Biochemist: The target is a DNA polymerase III delta subunit-like C-terminal domain-containing protein from unclassified Actinomycetota, possibly just one domain of it: MQPTSVAWRMARHVALVLEVRARQDRGESLSDVKSQMAEHPFVVQKAFETARDADPDQLEAVLRAIRDYEWEVKSGQIDPELGLDVLLTRL

The starting nanobody, numbered sequentially along its chain, is: QVQLQESGGGLVEAGGSLRLSCLGSGLISSLLIMGWFRQAPGKEREFVASIISYDGYTNYADSVKGRFTISRDNAKNTVYLQMSSLKPEDTAVYYCAGLGLDARWVWGQGTQVTVSS

This is the structural model for those sequences.
Amino acid sequence: MQPTSVAWRMARHVALVLEVRARQDRGESLSDVKSQMAEHPFVVQKAFETARDADPDQLEAVLRAIRDYEWEVKSGQIDPELGLDVLLTRL
Amino acid sequence: QVQLQESGGGLVEAGGSLRLSCLGSGLISSLLIMGWFRQAPGKEREFVASIISYDGYTNYADSVKGRFTISRDNAKNTVYLQMSSLKPEDTAVYYCAGLGLDARWVWGQGTQVTVSS
Repeated sequence: MQPTSVAWRMARHVALVLEVRARQDRGESLSDVKSQMAEHPFVVQKAFETARDADPDQLEAVLRAIRDYEWEVKSGQIDPELGLDVLLTRL
Repeated sequence: QVQLQESGGGLVEAGGSLRLSCLGSGLISSLLIMGWFRQAPGKEREFVASIISYDGYTNYADSVKGRFTISRDNAKNTVYLQMSSLKPEDTAVYYCAGLGLDARWVWGQGTQVTVSS
């Protein structure tokens, strides 16, 4: 088990929801987003439903926190397991 | 917001099996992580297993590896914990929990699992 694998997957999820939200905000329909994005249509559909009620500013803050964690681990600044525990409680 | 409800707990003899279910009232796919935690009398709550919504990546506590399996069924909006080779030390209240995109944890009310020797 790798703490950075957890963080990477969380970042991918948040980024997906953010991208879908940006498309919703400019008026794209579910079918437009499914046809334009590379992800599987079922994944896009779930993200579309999630993004409708999401707060984009909160999502951006969460993504930034995860990305900062990834950098701190990569640069040797923190222990990956302890840092992940902190990240999950501070988000 | 998603609410979580556990079921499937009960009394089982050592070596037996149980499957716990965690039903969401809203889309569990909107949660970043879902998992199971447990708390035995007089002990702190401990992590048991988790599943990452993005791609189904799973993690387990060392004490349950090889015996427990976490899984999900998005169509039924449910996460499962299949417990096998149960031991008396697995006796605890089992909680389902999930981390939302708003960075808050949601918890179920818990289901009792009792393993008799």

Where do they meet?

Structural biologist: On a mostly helical surface. The binder's CDR2 covers target Arg9, Arg12 and His13, CDR1 reaches Met10 and Thr50, and CDR3 meets Leu59 and Leu91. All structures and binding effects here are computed predictions, not laboratory measurements.

Biochemist: What does the first round's swap, Tyr57Leu in CDR2, do?

Structural biologist: Computed binding goes down sharply. Tyrosine lies against target Ser5 and Arg9, and with leucine no reliable pose emerges. Branched leucine may fit poorly where the flat ring sits.

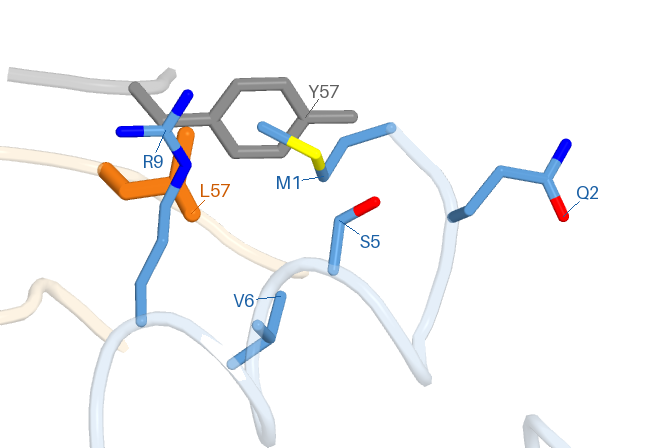
Tyr57Leu near target Ser5 and Arg9, with the old side chain gray, the new one orange and target residues blue. Here and below, any dashes link polar atoms that lie close in one sampled model; a bond that most other predictions lack is treated as absent in the text.

Biochemist: And Leu31Asn in CDR1, with Tyr54Phe and Tyr57Gly in CDR2?

Structural biologist: That ranks far worse, with no dependable pose. Leu31 only grazes target His13, but Tyr54 hydrogen-bonds to Arg12. Phenylalanine lacks the hydroxyl and glycine removes the other ring, so either could contribute.

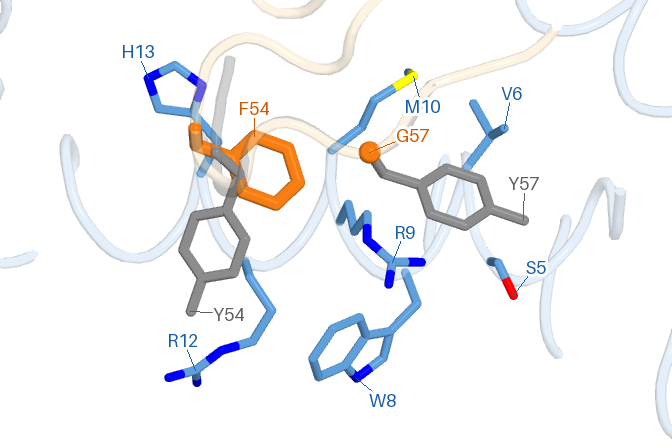
Tyr54Phe and Tyr57Gly laid onto the parent's pose, near target Arg9, Arg12 and His13.

Biochemist: What about Ala103Leu in CDR3?

Structural biologist: Computed binding goes up, and this becomes the parent sequence. Alanine touches target Leu91, whereas leucine reaches Val62, probably burying more hydrophobic surface. Binder Tyr57 meanwhile loses target Ser5.

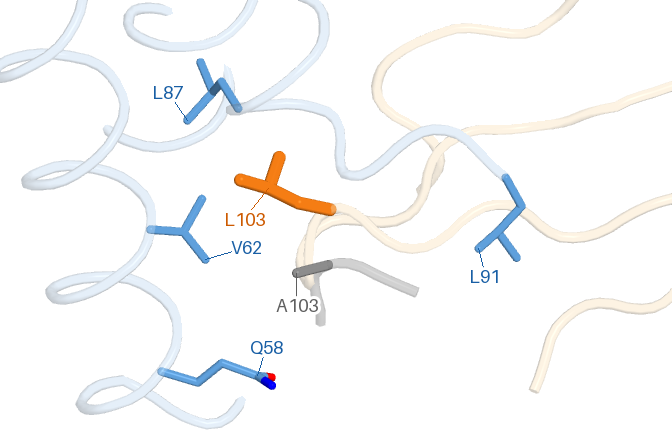
Ala103Leu near target Val62, Leu87 and Leu91.

Biochemist: Next, Leu32Val in CDR1, with Ile52Trp and Ser53Leu in CDR2?

Structural biologist: It ranks much worse, and its placement is uncertain. In the parent, Leu32 rests on target Met10, His13 and Val14, Ile52 rests on Val6 and Arg9, and Ser53 skims His13. Valine may fall short, or the larger residues may crowd the helix.

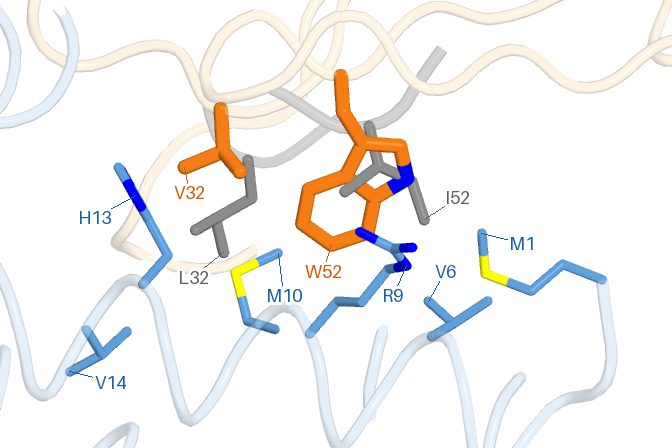
Ile52Trp and Leu32Val near target Val6, Arg9, Met10 and His13.

Biochemist: How about Met34Thr in CDR1, Tyr57Ala in CDR2 and Asp102Asn in CDR3?

Structural biologist: This ranks better, and all three carry forward into the parent sequence. Position 34 has no stable target contact either way. Ala57 keeps target Arg9 but gives up Met1, while Asn102 only brushes the Gln58 that aspartate packs against. Binder Ile52 gains target Met1, and binder Leu99 gains Met10. The loops may settle more snugly, but no single swap can take the credit.

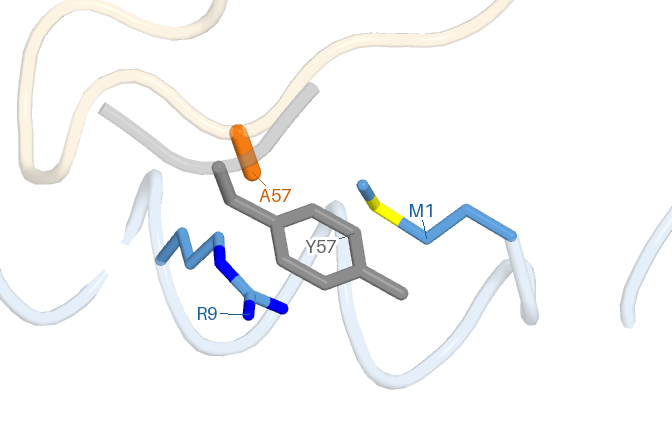
Tyr57Ala near target Met1 and Arg9.

Biochemist: Then Leu31Gly in CDR1, with Leu99Met and Arg104Ile in CDR3?

Structural biologist: Computed binding goes far down, leaving no trustworthy pose. Leu31 and Arg104 hardly touch target His13 and Leu91, respectively, while Leu99 packs against Met10. Altered packing or a looser loop could be responsible.

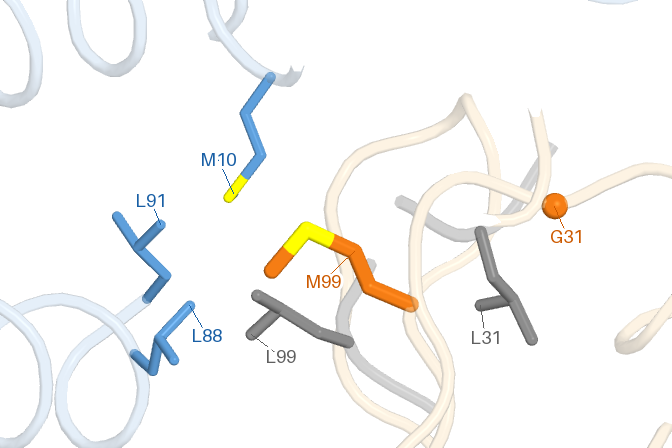
Leu99Met and Leu31Gly, with target Met10, Leu88 and Leu91.

Biochemist: And Ser30Gln, Asn59Asp and Leu103Met, in the CDR1, CDR2 and CDR3 regions?

Structural biologist: It ranks about the same, so the parent stays. Gln30 keeps target Thr50, and Asp59 keeps the hydrogen bond to Met1's backbone. The parent's Leu103 now touches target Val62, Leu87 and Leu91; methionine, also sizeable and hydrophobic, trades Leu91 for Leu88. Binder Leu99 loses target Met10.

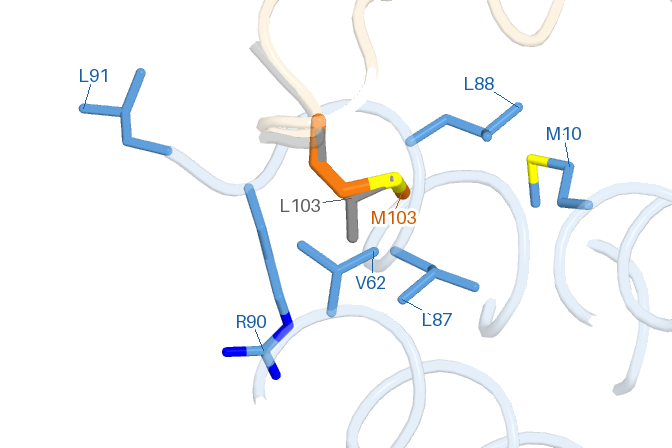
Leu103Met near target Val62, Leu87, Leu88 and Leu91.

Biochemist: What of Leu31Val and Leu32Asn in CDR1, plus Asp55Ser in CDR2?

Structural biologist: The variant ranks far worse and has no convincing pose. Leu31 is peripheral, but Asn32 would bring a polar amide to target Met10 and Val14, and Ser55 cannot form aspartate's salt bridge with Arg9. Either could hurt.

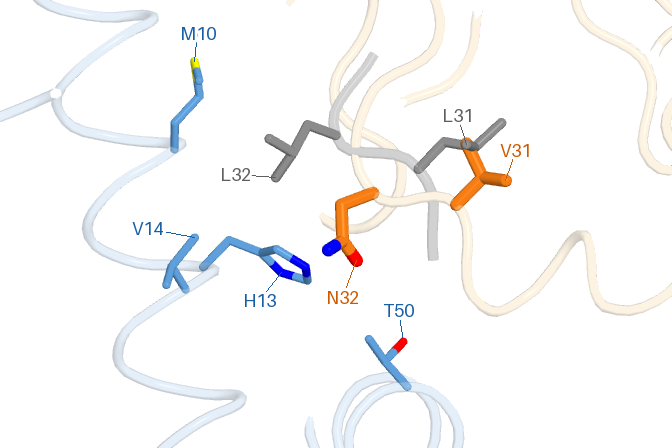
Leu32Asn and Leu31Val near target Met10, His13 and Val14.

Biochemist: Ile52Tyr alone, in CDR2?

Structural biologist: Computed binding goes down steeply. Tyrosine keeps target Val6 and Arg9 but loses Met1. Binder Tyr54 also loses its packing on target Trp8 and Arg9, and binder Leu99 loses Met10, suggesting that the bulky ring displaces other side chains.

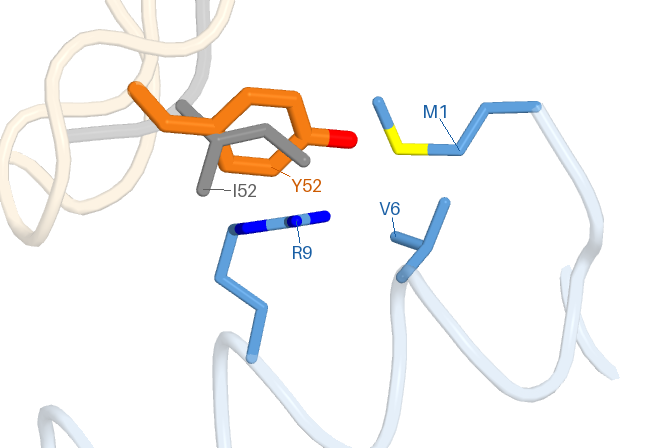
Ile52Tyr near target Met1, Val6 and Arg9.

Biochemist: Now Leu32His in CDR1, with Leu99His and Leu103Ile in CDR3?

Structural biologist: That ranks much worse, without a settled pose. Leu32 and Leu99 both contact target Met10, where polar rings probably fit badly. Isoleucine's different branching beside target Val62 can't be judged separately.

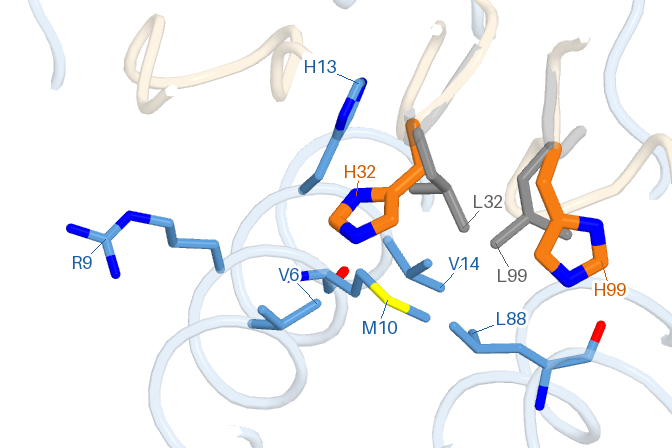
Leu32His and Leu99His laid onto the parent's pose, near target Met10, His13 and Val14.

Biochemist: And Ser29Thr and Ser30Leu in CDR1, with Leu99Glu in CDR3?

Structural biologist: Computed binding goes down a long way, and the docking is unreliable. Ser29 skims target His13 and Lys46, and Ser30 touches Thr50. Glutamate's charge beside hydrophobic target Met10 is a plausible cause, though not isolated.

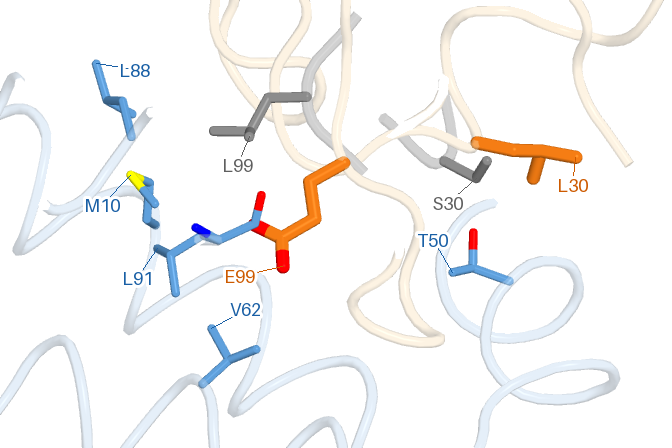
Leu99Glu and Ser30Leu, with target Met10 and Thr50.

Biochemist: What does Asn59Gln do, on the CDR2 side?

Structural biologist: Computed binding is essentially unchanged, and the parent stays. The longer amide still touches target Met1 but loses the hydrogen bond to its backbone, so that bond appears dispensable.

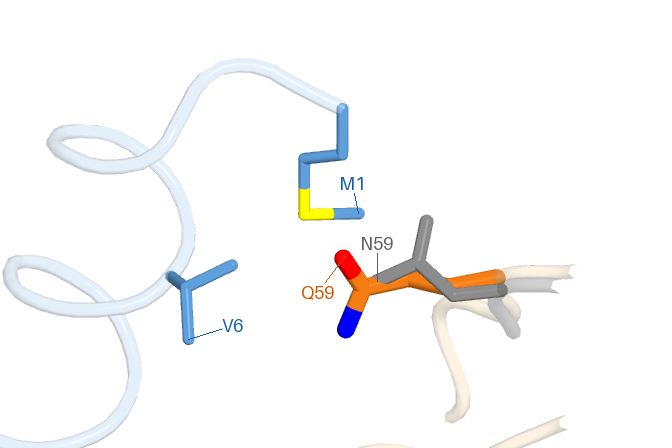
Asn59Gln near target Met1 and Val6.

Biochemist: How about Leu99His, Asn102Trp and Trp105Met, all in CDR3?

Structural biologist: They rank far worse together, with no credible pose. Besides changing the leucine on target Met10, they add bulk where Asn102 grazes Gln58, Val62 and Leu91, and replace Trp105, which hydrogen-bonds to target Leu88's backbone. Any could matter.

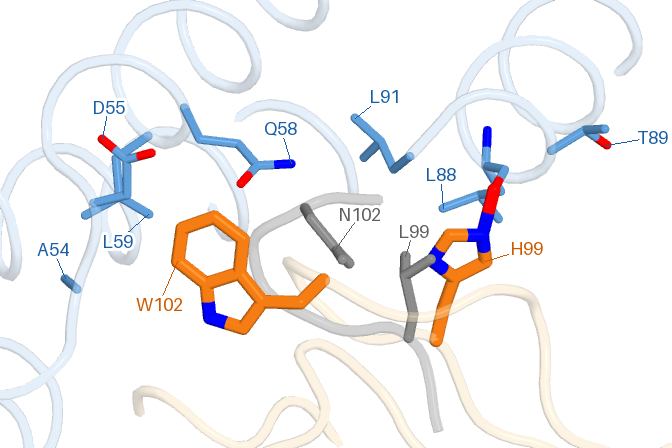
Asn102Trp and Leu99His near target Gln58, Leu88 and Leu91.

Biochemist: And reverting with Leu103Ala?

Structural biologist: Computed binding goes down heavily. Alanine keeps target Leu91 but loses Val62 and Leu87, and binder Leu99 loses Met10. Binder Ala57 gains target Met1, and binder Asn102 gains a backbone hydrogen bond to Gln58, but these apparently cannot replace the hydrophobic packing.

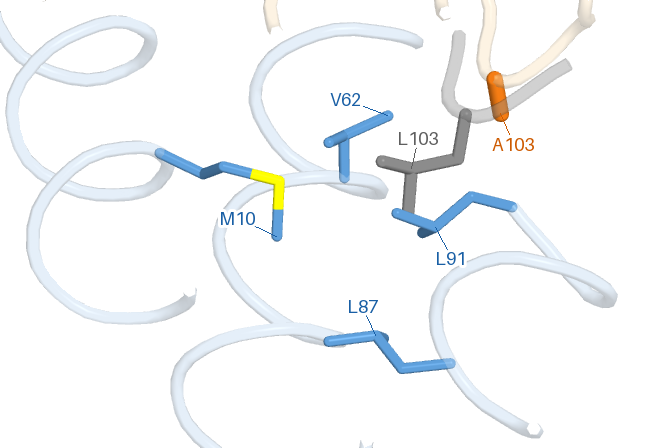
Leu103Ala near target Val62, Leu87 and Leu91.

Biochemist: Leu99Phe by itself, in CDR3?

Structural biologist: It ranks far worse, and no firm pose is found. Phenylalanine is hydrophobic too, so the space by target Met10 seems to select for shape. That fits the methionine, histidine and glutamate variants, although those carry other swaps.

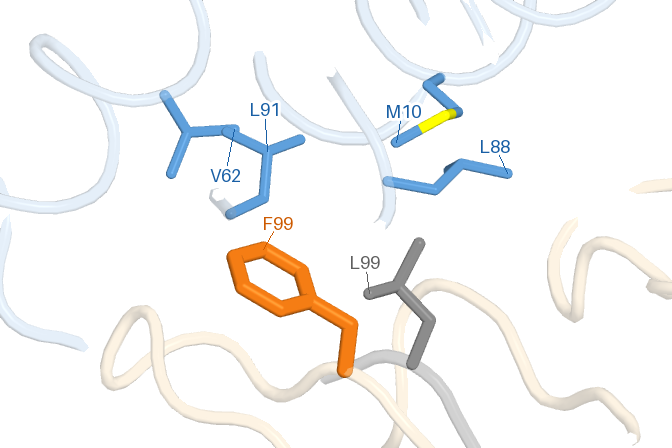
Leu99Phe near target Met10, Val62 and Leu88.

Biochemist: What about Asp55Gly in CDR2?

Structural biologist: Computed binding goes sharply down, and the pose becomes uncertain. Glycine removes the carboxylate paired with target Arg9. The serine variant lacks it too, so the salt bridge probably matters, though glycine may also loosen the loop.

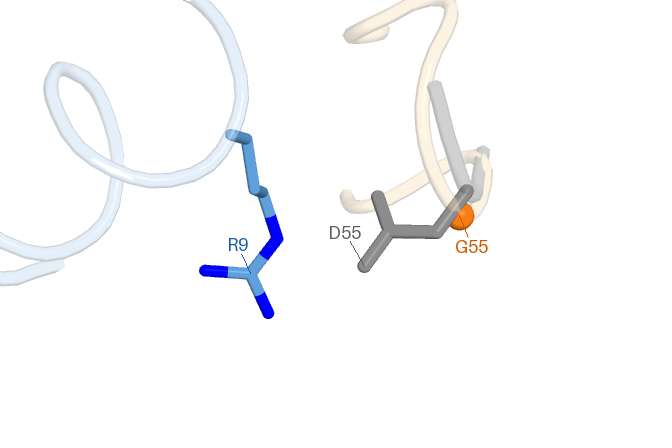
Asp55Gly laid onto the parent's pose, beside target Arg9.

Biochemist: Then Ser53Thr and Ala57Phe in CDR2, with Leu103Ala in CDR3?

Structural biologist: This ranks much worse. Thr53 packs more closely on target His13, Phe57 adds Ser5, and binder Trp105 gains packing on Leu88. However, Ala103 loses target Val62 and Leu87, binder Ile52 loses Met1, and binder Tyr54 loses Trp8. Leu103Ala is costly alone, so it could explain the drop.

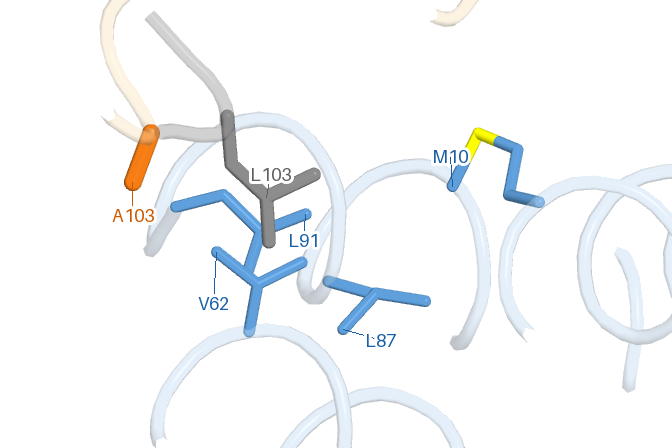
Leu103Ala near target Met10, Val62, Leu87 and Leu91.

Biochemist: And Ile52Asp and Tyr54Asp in CDR2, with Trp105Leu in CDR3?

Structural biologist: Computed binding goes far down, and the nanobody docks differently. Asp52 pairs with target Arg67, Asp54 has no lasting contact, and Leu105 meets target Trp71, Lys74 and Ser75. Despite the original site's arginines, extra acids apparently cannot replace the lost packing and hydrogen bonds.

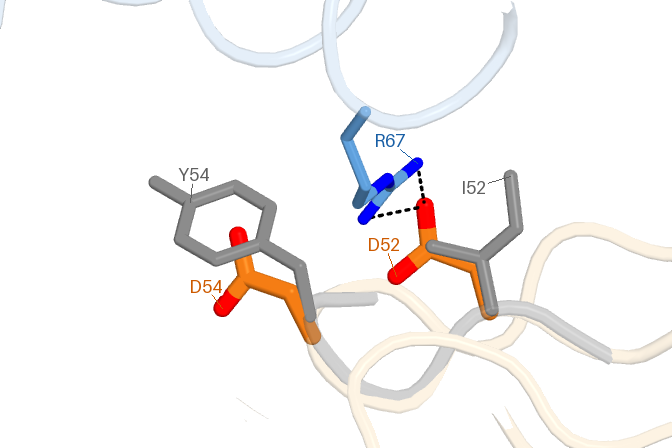
Tyr54Asp and Ile52Asp with target Arg67, the old binder laid onto the new pose.

Biochemist: Which design comes out best overall?

Structural biologist: The one carrying Met34Thr, Tyr57Ala, Asp102Asn and Ala103Leu. It ranks far better than the start, with a confidently predicted interface. Its sequence is: QVQLQESGGGLVEAGGSLRLSCLGSGLISSLLITGWFRQAPGKEREFVASIISYDGATNYADSVKGRFTISRDNAKNTVYLQMSSLKPEDTAVYYCAGLGLNLRWVWGQGTQVTVSS

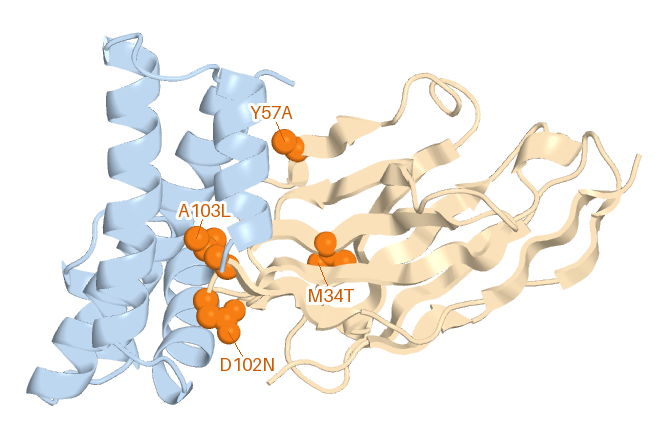
The final complex, with the target pale blue, the binder pale orange and side chains differing from the start as orange spheres.

Biochemist: So what does this target want from a binder?

Structural biologist: The predictions favor a sizeable hydrophobic residue at binder position 103, leucine or perhaps methionine, against target Val62 and Leu87. They also favor Leu99 by target Met10, compact Ile52 by Val6, and Asp55 paired with Arg9. Binder Leu32 on target Met10 and Val14, Tyr54 bonded to Arg12, and Trp105 bonded to Leu88's backbone look worth keeping, though they change only in combination. Binder position 59 tolerates other polar residues, and 57 accommodates alanine in the best design. The predictions argue against alanine at 103, leucine at 57, aromatic bulk at 52 or 99, removing the acid at 55 and, less certainly, polar groups facing target Met10.